# Fitting a Minibinder to a PadR Family Regulator

How does one small protein satisfy a surface that is partly oily and partly charged? Nonpolar side chains favor burial, while charged groups give up their water reluctantly unless a partner is waiting. That was the problem posed by our target, a DNA-binding PadR family transcriptional regulator from Bacillota, at a site spanning helices, strands and loops.

The target sequence: MKDKVLRKLFLGFIQLHILHHACKEPVFGLWMMEELQEHGYEISAGTLYPIFHNLEKSGLLYSIEKVIDGKVRKYYQITAEGEEVLKLAKEKAMELIDELE

The starting design, an 84-residue minibinder: DNILTPEAQAAFDKLYDELEENGYDAIAGELAYIRDNSKSASEFAGPAYDLRSDYNAPVTPEVRQAMDEMIEPLSQQVLDEFLQ

Folding the sequences together gives this model.
């Protein structure tokens, strides 16, 4: 029960992390997984890849495929709609942190 | 038991058939082995997505379409189960 609530909160935070980094530079799955682990999130590739897919389907990210040494690597960049969502989410997160302090 | 929803299983079956029809029998076998030895959709999804990334031969349009068609139902299932 508690784990379910935390997973919902962490999914939101993970999505914000992804949008933030994709706003600054193209991101890819392995890099983002390592970044999230450094922030203390325990997330598998099997869960992270679906999160990227969902953000792309929602119009917040778009992907570019590059072939490197015969392997396909998918990079994600933020869309204009994604930038608008990121801005709003940052505003709400800051309001929340001010309330909790 | 079957770890995939009916929608994800149907997409898996289509991909499996396309892989065999296009000469990717070894990959089809590996994908089925991963599914049969996975205890959840999330456990299957990581290695399944990695197979596409690690494969060194050109993907035919039919196989690419079948892979793309599996992504949505599998991703939906994984996220639904993560949030349960």
């Amino acid at each position: 029960m508690k784990d379910k609530v935390l997973r919902k909160l962490f999914l939101g935070f993970i999505q914000l992390h992804i949008l933030h980094h994709a706003c600054k530079e193209p991101v890819f799955g392995l890099w983002m997984m390592e970044e999230l682990q450094e922030h203390g999130y325990e997330i598998s590739a099997g869960t992270l890849y679906p999160i990227f897919h969902n953000l792309e389907k929602s119009g917040l990210l778009y992907s570019i495929e590059k072939v490197i040494d015969g392997k396909v690597r998918k990079y994600y960049q933020i869309t204009a709609e994604g930038e608008e969502v990121l801005k709003l989410a940052k505003e709400k997160a800051m309001e929340l942190i001010d309330e909790l302090e | 038991d079957n770890i995939l929803t009916p929608e994800a299983q149907a997409a898996f079956d289509k991909l499996y058939d396309e892989l065999e029809e296009n000469g990717y029998d070894a990959i089809a076998g590996e994908l089925a082995y991963i599914r049969d030895n996975s205890k959840s959709a999330s456990e299957f999804a990581g290695p399944a997505y990695d197979l596409r990334s690690d494969y060194n031969a050109p993907v035919t349009p039919e196989v690419r379409q079948a892979m793309d068609e599996m992504i949505e139902p599998l991703s939906q299932q994984v996220l639904d189960e993560f949030l349960q």

Every structure and outcome here was computed, and none was measured in an experiment. Each candidate was made from the running best, initially the starting design, and judged against it.

## 1. Pro58Lys + Glu72Asp

The Pro58Lys + Glu72Asp variant was predicted to bind far more avidly than the starting design. On binder helix 3, Lys58 reached target Gly70, where proline had made no lasting contact. On helix 4, the shorter Asp72 kept glutamate's hydrogen bond to target His53 and salt bridge to target Lys57.

Elsewhere, binder Leu79 gained contact with target Ile51, and binder Asp50 lost its hydrogen bond to target Tyr49. Removing a proline may have steadied helix 3, but the two substitutions could not be credited separately. Both were carried forward.

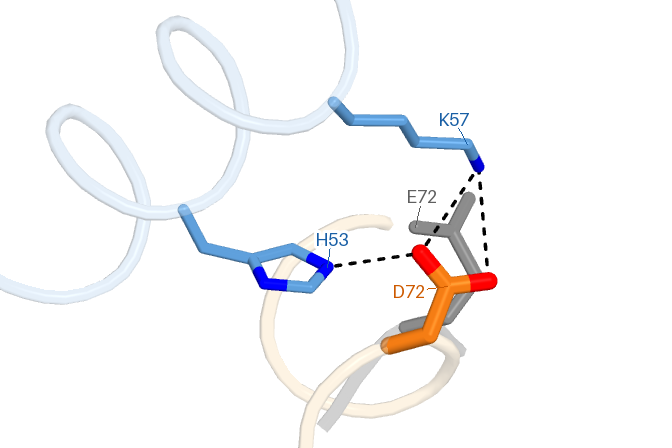
Glu72Asp beside target His53 and Lys57, with the old side chain gray, the new one orange and target residues blue. These views use one predicted model apiece and draw its polar contacts as dashes; some don't hold up in repeat predictions, and the text doesn't count them.

## 2. Ser53Trp

The predicted effect of Ser53Trp on binding was a large reduction. This helix 3 serine had hydrogen-bonded to the backbone of target Val72 through its own backbone and its hydroxyl. Tryptophan lay against target Glu65 and Lys74 instead, while binder Arg52 lost its salt bridge to Glu65 and binder Lys58 left target Gly70. The bulky ring probably held the helix away from the strand, and serine stayed.

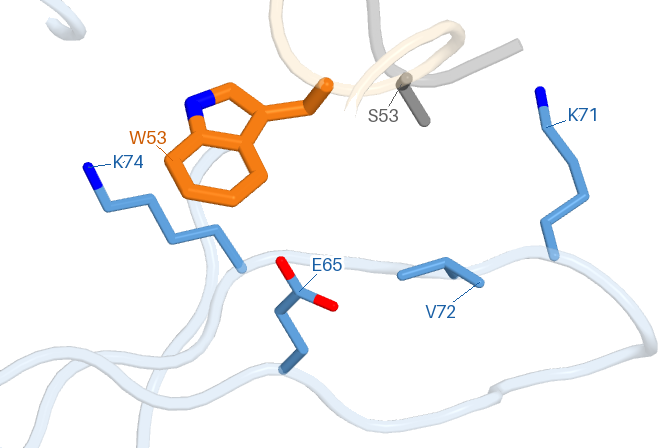
Ser53Trp with target Glu65, Lys71, Val72 and Lys74.

## 3. Lys58Arg

Lys58Arg made modelled binding essentially no different. Lysine had rested against target Gly70, whereas arginine only grazed it. Both are long, positive and comfortable in a helix, so the exact fit at this loop seemed to matter little. The running best kept lysine.

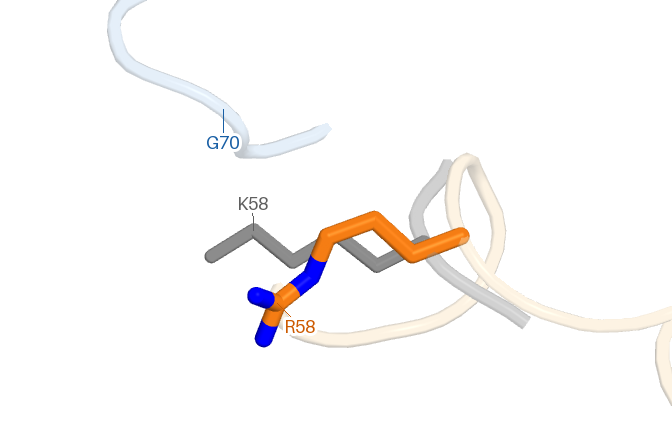
Lys58Arg near target Gly70.

## 4. Leu79Trp + Leu83Asp

When Leu79Trp + Leu83Asp was computed against the running best, the outcome was strongly negative for binding. On helix 4, Leu79 had covered target Pro50, Ile51 and Asn54, and Leu83 had met target Lys8 and Leu11. The candidate could not be placed reliably on the target. Extra bulk, a charge beside nonpolar surface, or both could have been responsible, and neither substitution was kept.

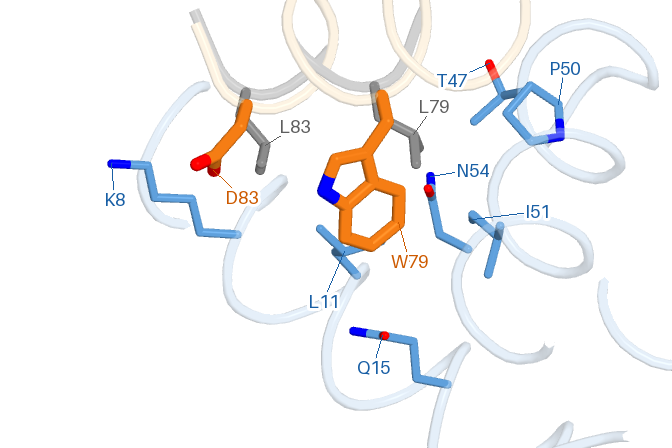
Leu79Trp + Leu83Asp with target residues including Lys8, Leu11, Pro50, Ile51 and Asn54.

## 5. Asp72Arg

For predicted binding, Asp72Arg was severely detrimental. Aspartate had paired with target Lys57 and hydrogen-bonded to target His53; with arginine, no dependable arrangement of the complex emerged. Both acids had made those contacts, so a long positive side chain facing the lysine was the likely trouble. Aspartate remained.

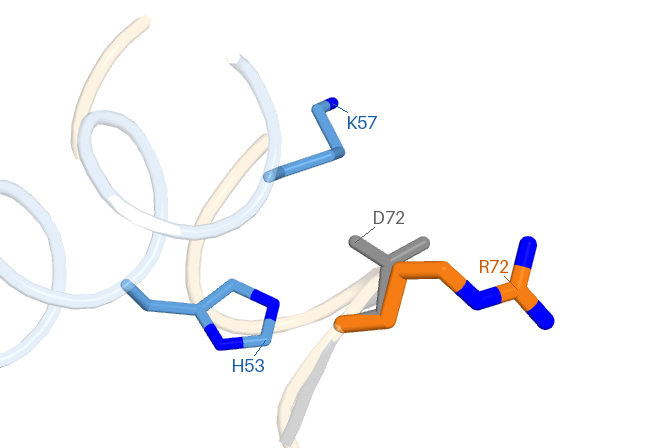
Asp72Arg beside target His53 and Lys57.

## 6. Phe82Val

Phe82Val was modelled as a probable wash. Near the end of helix 4, phenylalanine had touched target Arg7 and Thr47 and made a backbone hydrogen bond to Arg7. Valine kept only the Arg7 packing. Meanwhile, binder Ala57 met target Val67, and binder Leu83 traded packing against target Lys8 for a backbone hydrogen bond. Those adjustments may have offset the missing ring, but valine was not adopted.

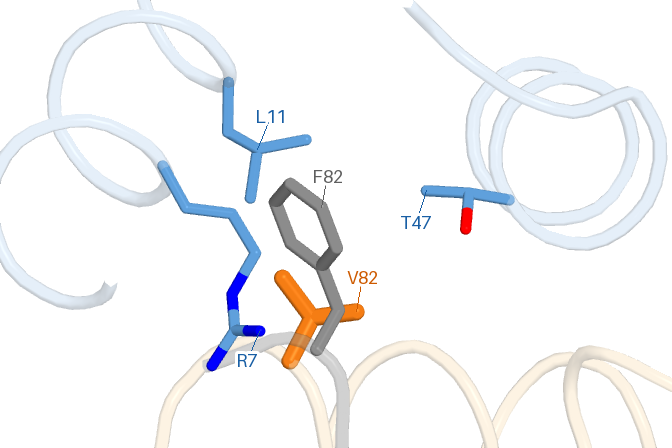
Phe82Val with target Arg7, Leu11 and Thr47.

## 7. Leu79Phe

The Leu79Phe variant was expected to bind less avidly than the running best. Phenylalanine kept target Asn54 but exchanged target Pro50 and Ile51 for Leu11. Binder Gln76 gained a hydrogen bond to target Lys57 and binder Phe82 reached Leu11, while binder Leu83 lost its packing against target Lys8. The new contacts apparently could not replace the fit of the branched leucine, which stayed.

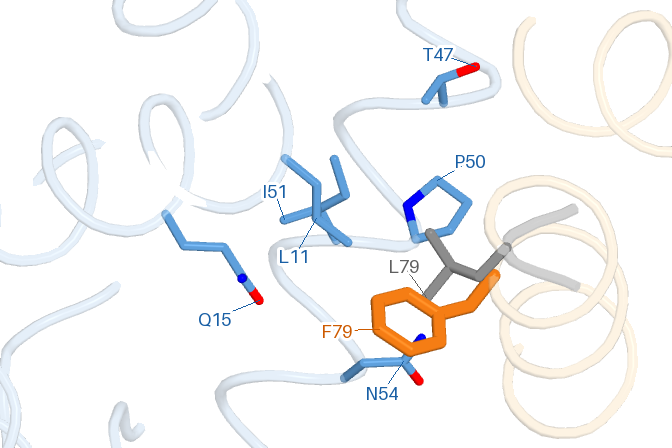
Leu79Phe with target residues including Leu11, Pro50, Ile51 and Asn54.

## 8. Ser42Glu

The computed effect of Ser42Glu on binding, judged against the running best, was an improvement. On helix 3, serine had hydrogen-bonded to target Thr47. Glutamate bonded instead to Ser44, in a target loop, and lay against target Gly46. Its longer reach and hydrogen-bond-accepting carboxylate plausibly suited this junction of loop and helix. Glu42 joined the running best.

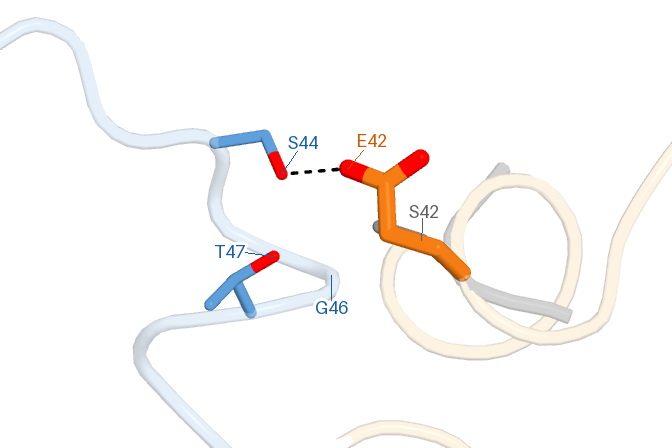
Ser42Glu with target Ser44, Gly46 and Thr47.

## 9. Asn56Lys

Asn56Lys made predicted binding stronger. From helix 3, asparagine had only brushed Glu65 and Val72 on the target's strands. Lysine formed a salt bridge with the first and packed against the second, although binder Asp68 now sat near the like-charged Glu65. Either lysine's charged tip or its hydrocarbon stem could have supplied the gain. Lys56 was carried forward.

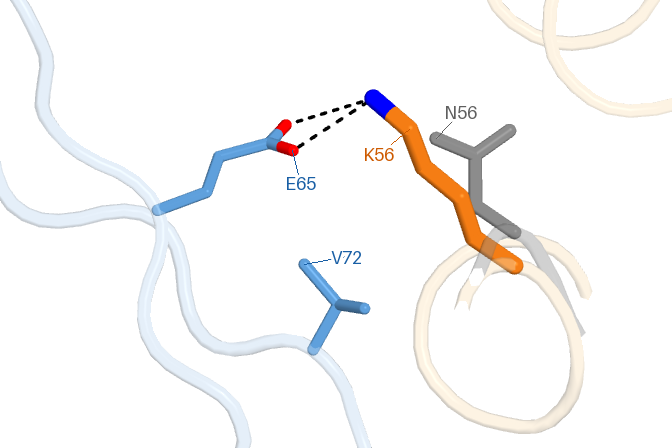
Asn56Lys beside target Glu65 and Val72.

## 10. Tyr49Glu

Computed against the running best, Tyr49Glu came out strongly negative for binding. The binder's Tyr49, on helix 3, had rested against the target's own Tyr49 and Pro50. With glutamate, the binder's placement became uncertain. A carboxylate is costly to bury against such rings, which may explain the result. Tyrosine was retained.

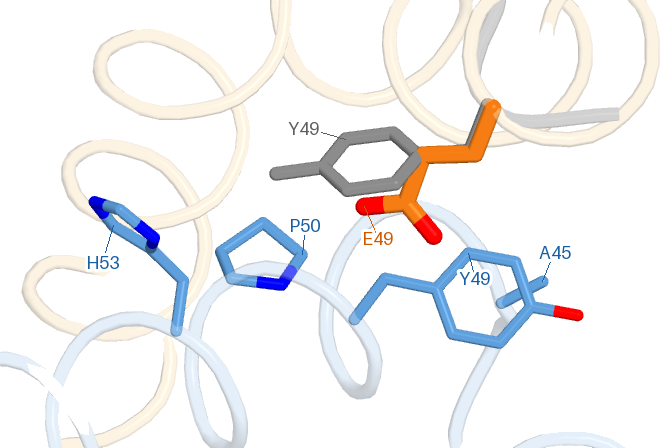
Tyr49Glu, laid onto the earlier design's pose, with target Ala45, Tyr49, Pro50 and His53.

## 11. Ile71Thr

Ile71Thr was a probable impairment to modelled binding. Both side chains leaned on target His53 from helix 4, so the contacts did not explain the difference. Threonine is smaller, more polar and less suited to a helix, any of which might have contributed. Isoleucine stayed.

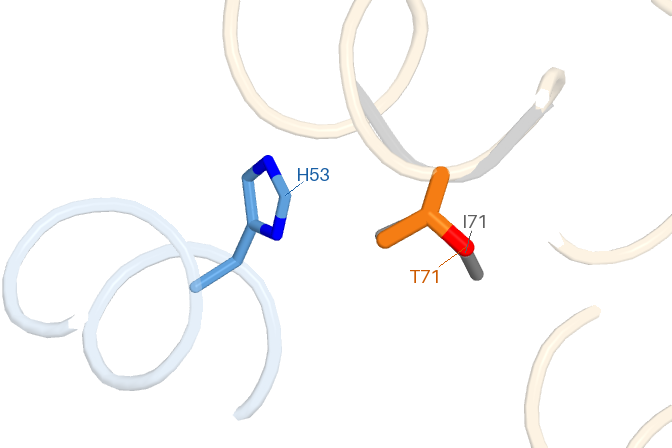
Ile71Thr beside target His53.

## 12. Asp54Ser + Lys56Leu

Asp54Ser + Lys56Leu was predicted to bind about as well as the running best. Ser54 gave up aspartate's salt bridge to target Lys71 and merely skimmed that residue and target Gly70. Leu56 lost the bridge to target Glu65 but still covered target Val72, and binder Asp68 no longer crowded Glu65. The bridges were perhaps worth little, or their loss was offset. Neither substitution was kept.

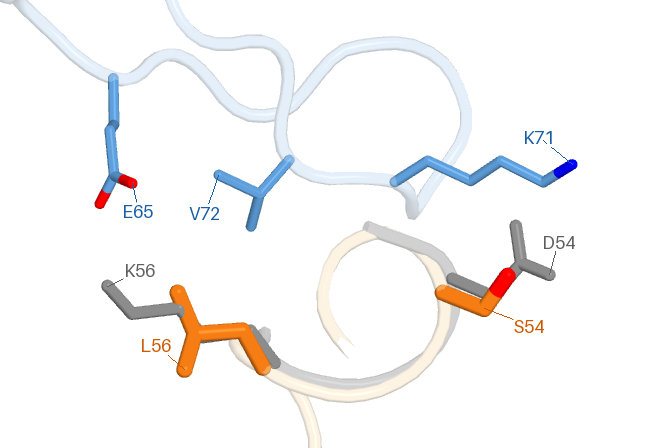
Asp54Ser + Lys56Leu with target Glu65, Lys71 and Val72.

## 13. Tyr49Met

The predicted effect of Tyr49Met on binding was neutral. Methionine held on to target Tyr49 but not Pro50, and binder Leu79 slipped off target Ile51. Set beside the glutamate result, this suggested that the position needed nonpolar bulk more than an aromatic ring. The running best was unchanged.

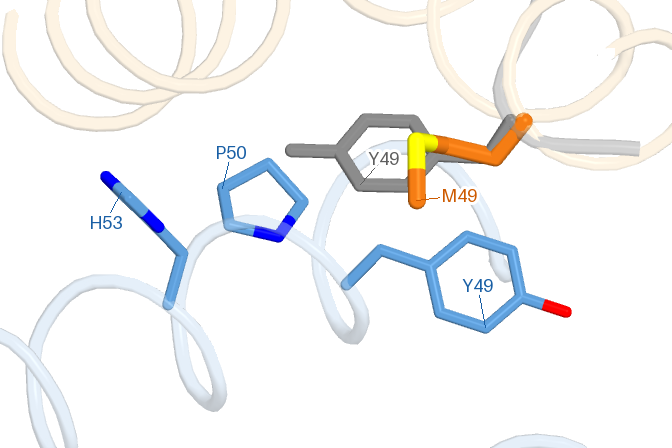
Tyr49Met with target Tyr49, Pro50 and His53.

## 14. Ala32Arg

Ala32Arg left computed binding much as it was. This position lay on binder helix 2, where neither alanine nor arginine made persistent contact with the target. The added charge presumably sat too far away to matter, and it was not carried forward.

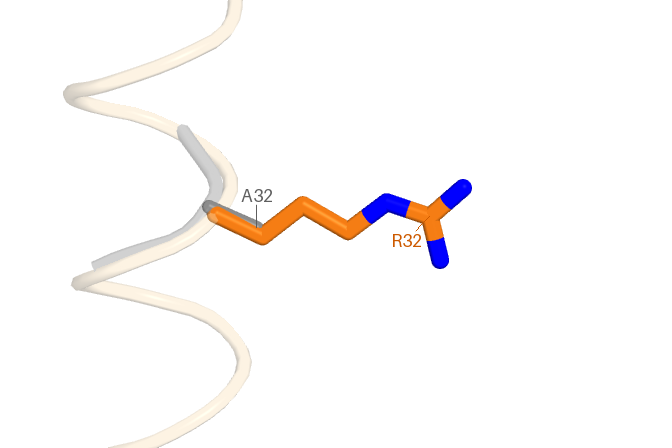
Ala32Arg, with no target residue close enough to be drawn.

## 15. Tyr49Trp + Ser53Gly

For Tyr49Trp + Ser53Gly, the computed outcome was flat for binding. Tryptophan covered target Tyr49 and Pro50, as tyrosine had. Glycine lost the hydroxyl's bond to target Val72 but preserved the one between the backbones, and binder Asp54 gained packing against target Lys71. Smallness thus seemed more important than the hydroxyl at position 53, although the substitutions could have masked each other. Neither was adopted.

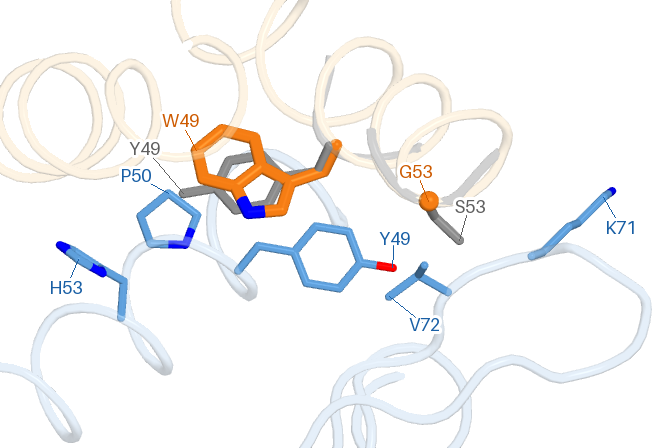
Tyr49Trp + Ser53Gly with target Tyr49, Pro50, His53, Lys71 and Val72.

## 16. Arg52Leu

For modelled binding, Arg52Leu was detrimental. This helix 3 arginine had formed a salt bridge with target Glu65, despite lying near the positive target Lys74. Leucine found no steady partner, though binder Asp54 gained packing against target Lys71. Arginine's attraction to Glu65 apparently outweighed the nearby repulsion, and it stayed.

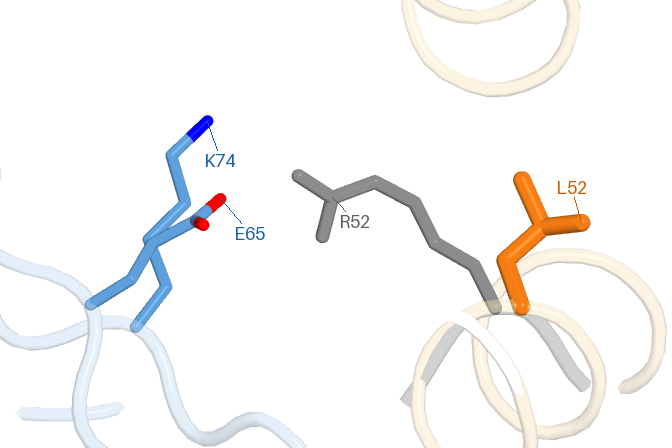
Arg52Leu with target Glu65 and Lys74.

## 17. Leu83Arg

Leu83Arg was a probable impairment to predicted binding, and a large one. Leucine had nestled against target Lys8 and Leu11, whereas arginine made only glancing contact with those residues and target Asn54. It likely sacrificed nonpolar packing while bringing positive charge toward an already basic helix. Leucine remained.

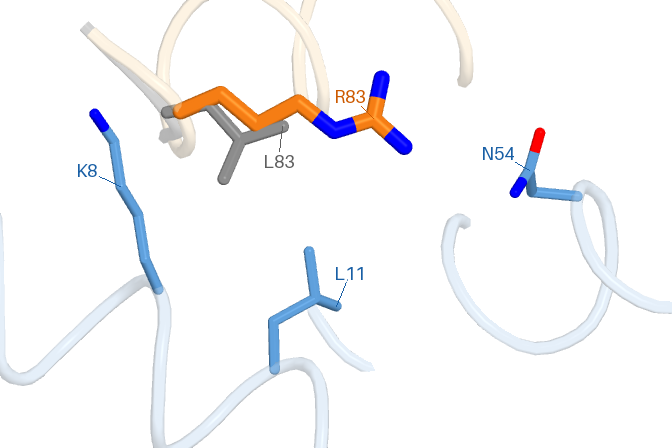
Leu83Arg with target Lys8, Leu11 and Asn54.

## 18. Lys56Met

The Lys56Met variant was expected to bind about as well as the running best. Methionine kept the packing against target Val72 and lost the salt bridge to target Glu65, while binder Asp68 ceased to sit close to that glutamate. As with leucine, reaching Val72 seemed sufficient, perhaps helped by the eased repulsion. Lysine stayed.

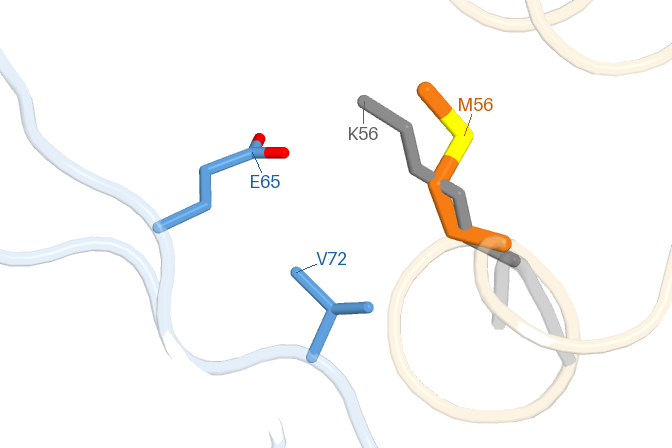
Lys56Met beside target Glu65 and Val72.

## 19. Lys58His + Leu83Gln

The computed effect of Lys58His + Leu83Gln on binding was a reduction. Histidine hydrogen-bonded to the backbone of target Gly70, which lysine by now scarcely reached. Glutamine kept leucine's contact with target Leu11 but lost target Lys8. A polar residue at position 83 was the likelier cause, given the earlier candidates, but this pair did not isolate it. Neither substitution was kept.

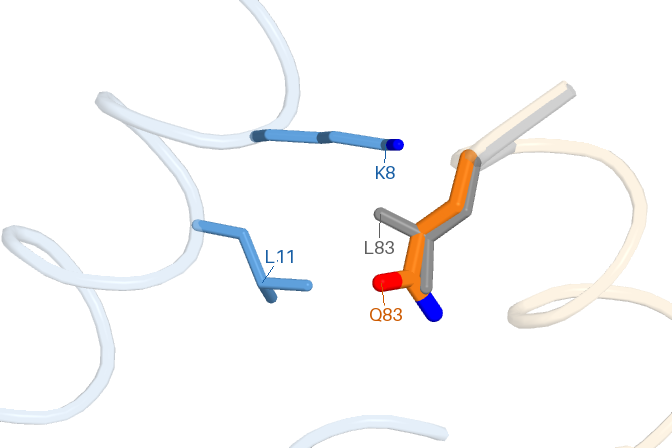
Leu83Gln with target Lys8 and Leu11.

## What the target wanted from a binder

The best design overall was candidate 9, carrying Ser42Glu + Asn56Lys + Pro58Lys + Glu72Asp. It was predicted to bind far better than the start, and its interface was modelled with confidence.

Its sequence: DNILTPEAQAAFDKLYDELEENGYDAIAGELAYIRDNSKSAEEFAGPAYDLRSDYKAKVTPEVRQAMDEMIDPLSQQVLDEFLQ

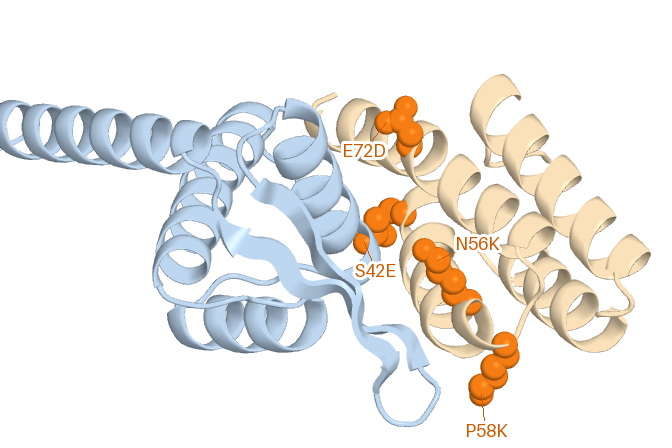
The whole final complex, with the target pale blue, the binder pale orange and the side chains that differ from the start as orange spheres.

Binder helices 3 and 4 carried the interface. On helix 4, the predictions favored aliphatic side chains: Ile71 against target His53, Leu79 over target Pro50 and Ile51, and Leu83 against target Lys8 and Leu11. They also favored an acid at position 72, facing target Lys57.

On helix 3, they favored glutamate at 42 to reach target Ser44, nonpolar bulk at 49 against target Tyr49, and arginine at 52 to pair with target Glu65. Target Val72 was best served by a small residue at 53 and one with a substantial hydrocarbon portion at 56. Lysine and arginine did equally well at 58, and positions 32 and 82 tolerated the substitutions tried, as did 54 within a pair.

The predictions argued against a bulky side chain at binder position 53, an aromatic ring at 79, an acid at 49, a positive charge at 72, and polar or charged replacements at 83. Overall, they favored close nonpolar packing on the target's helices, room for the backbones to meet at its strand, and opposite charges facing its Lys57 and Glu65.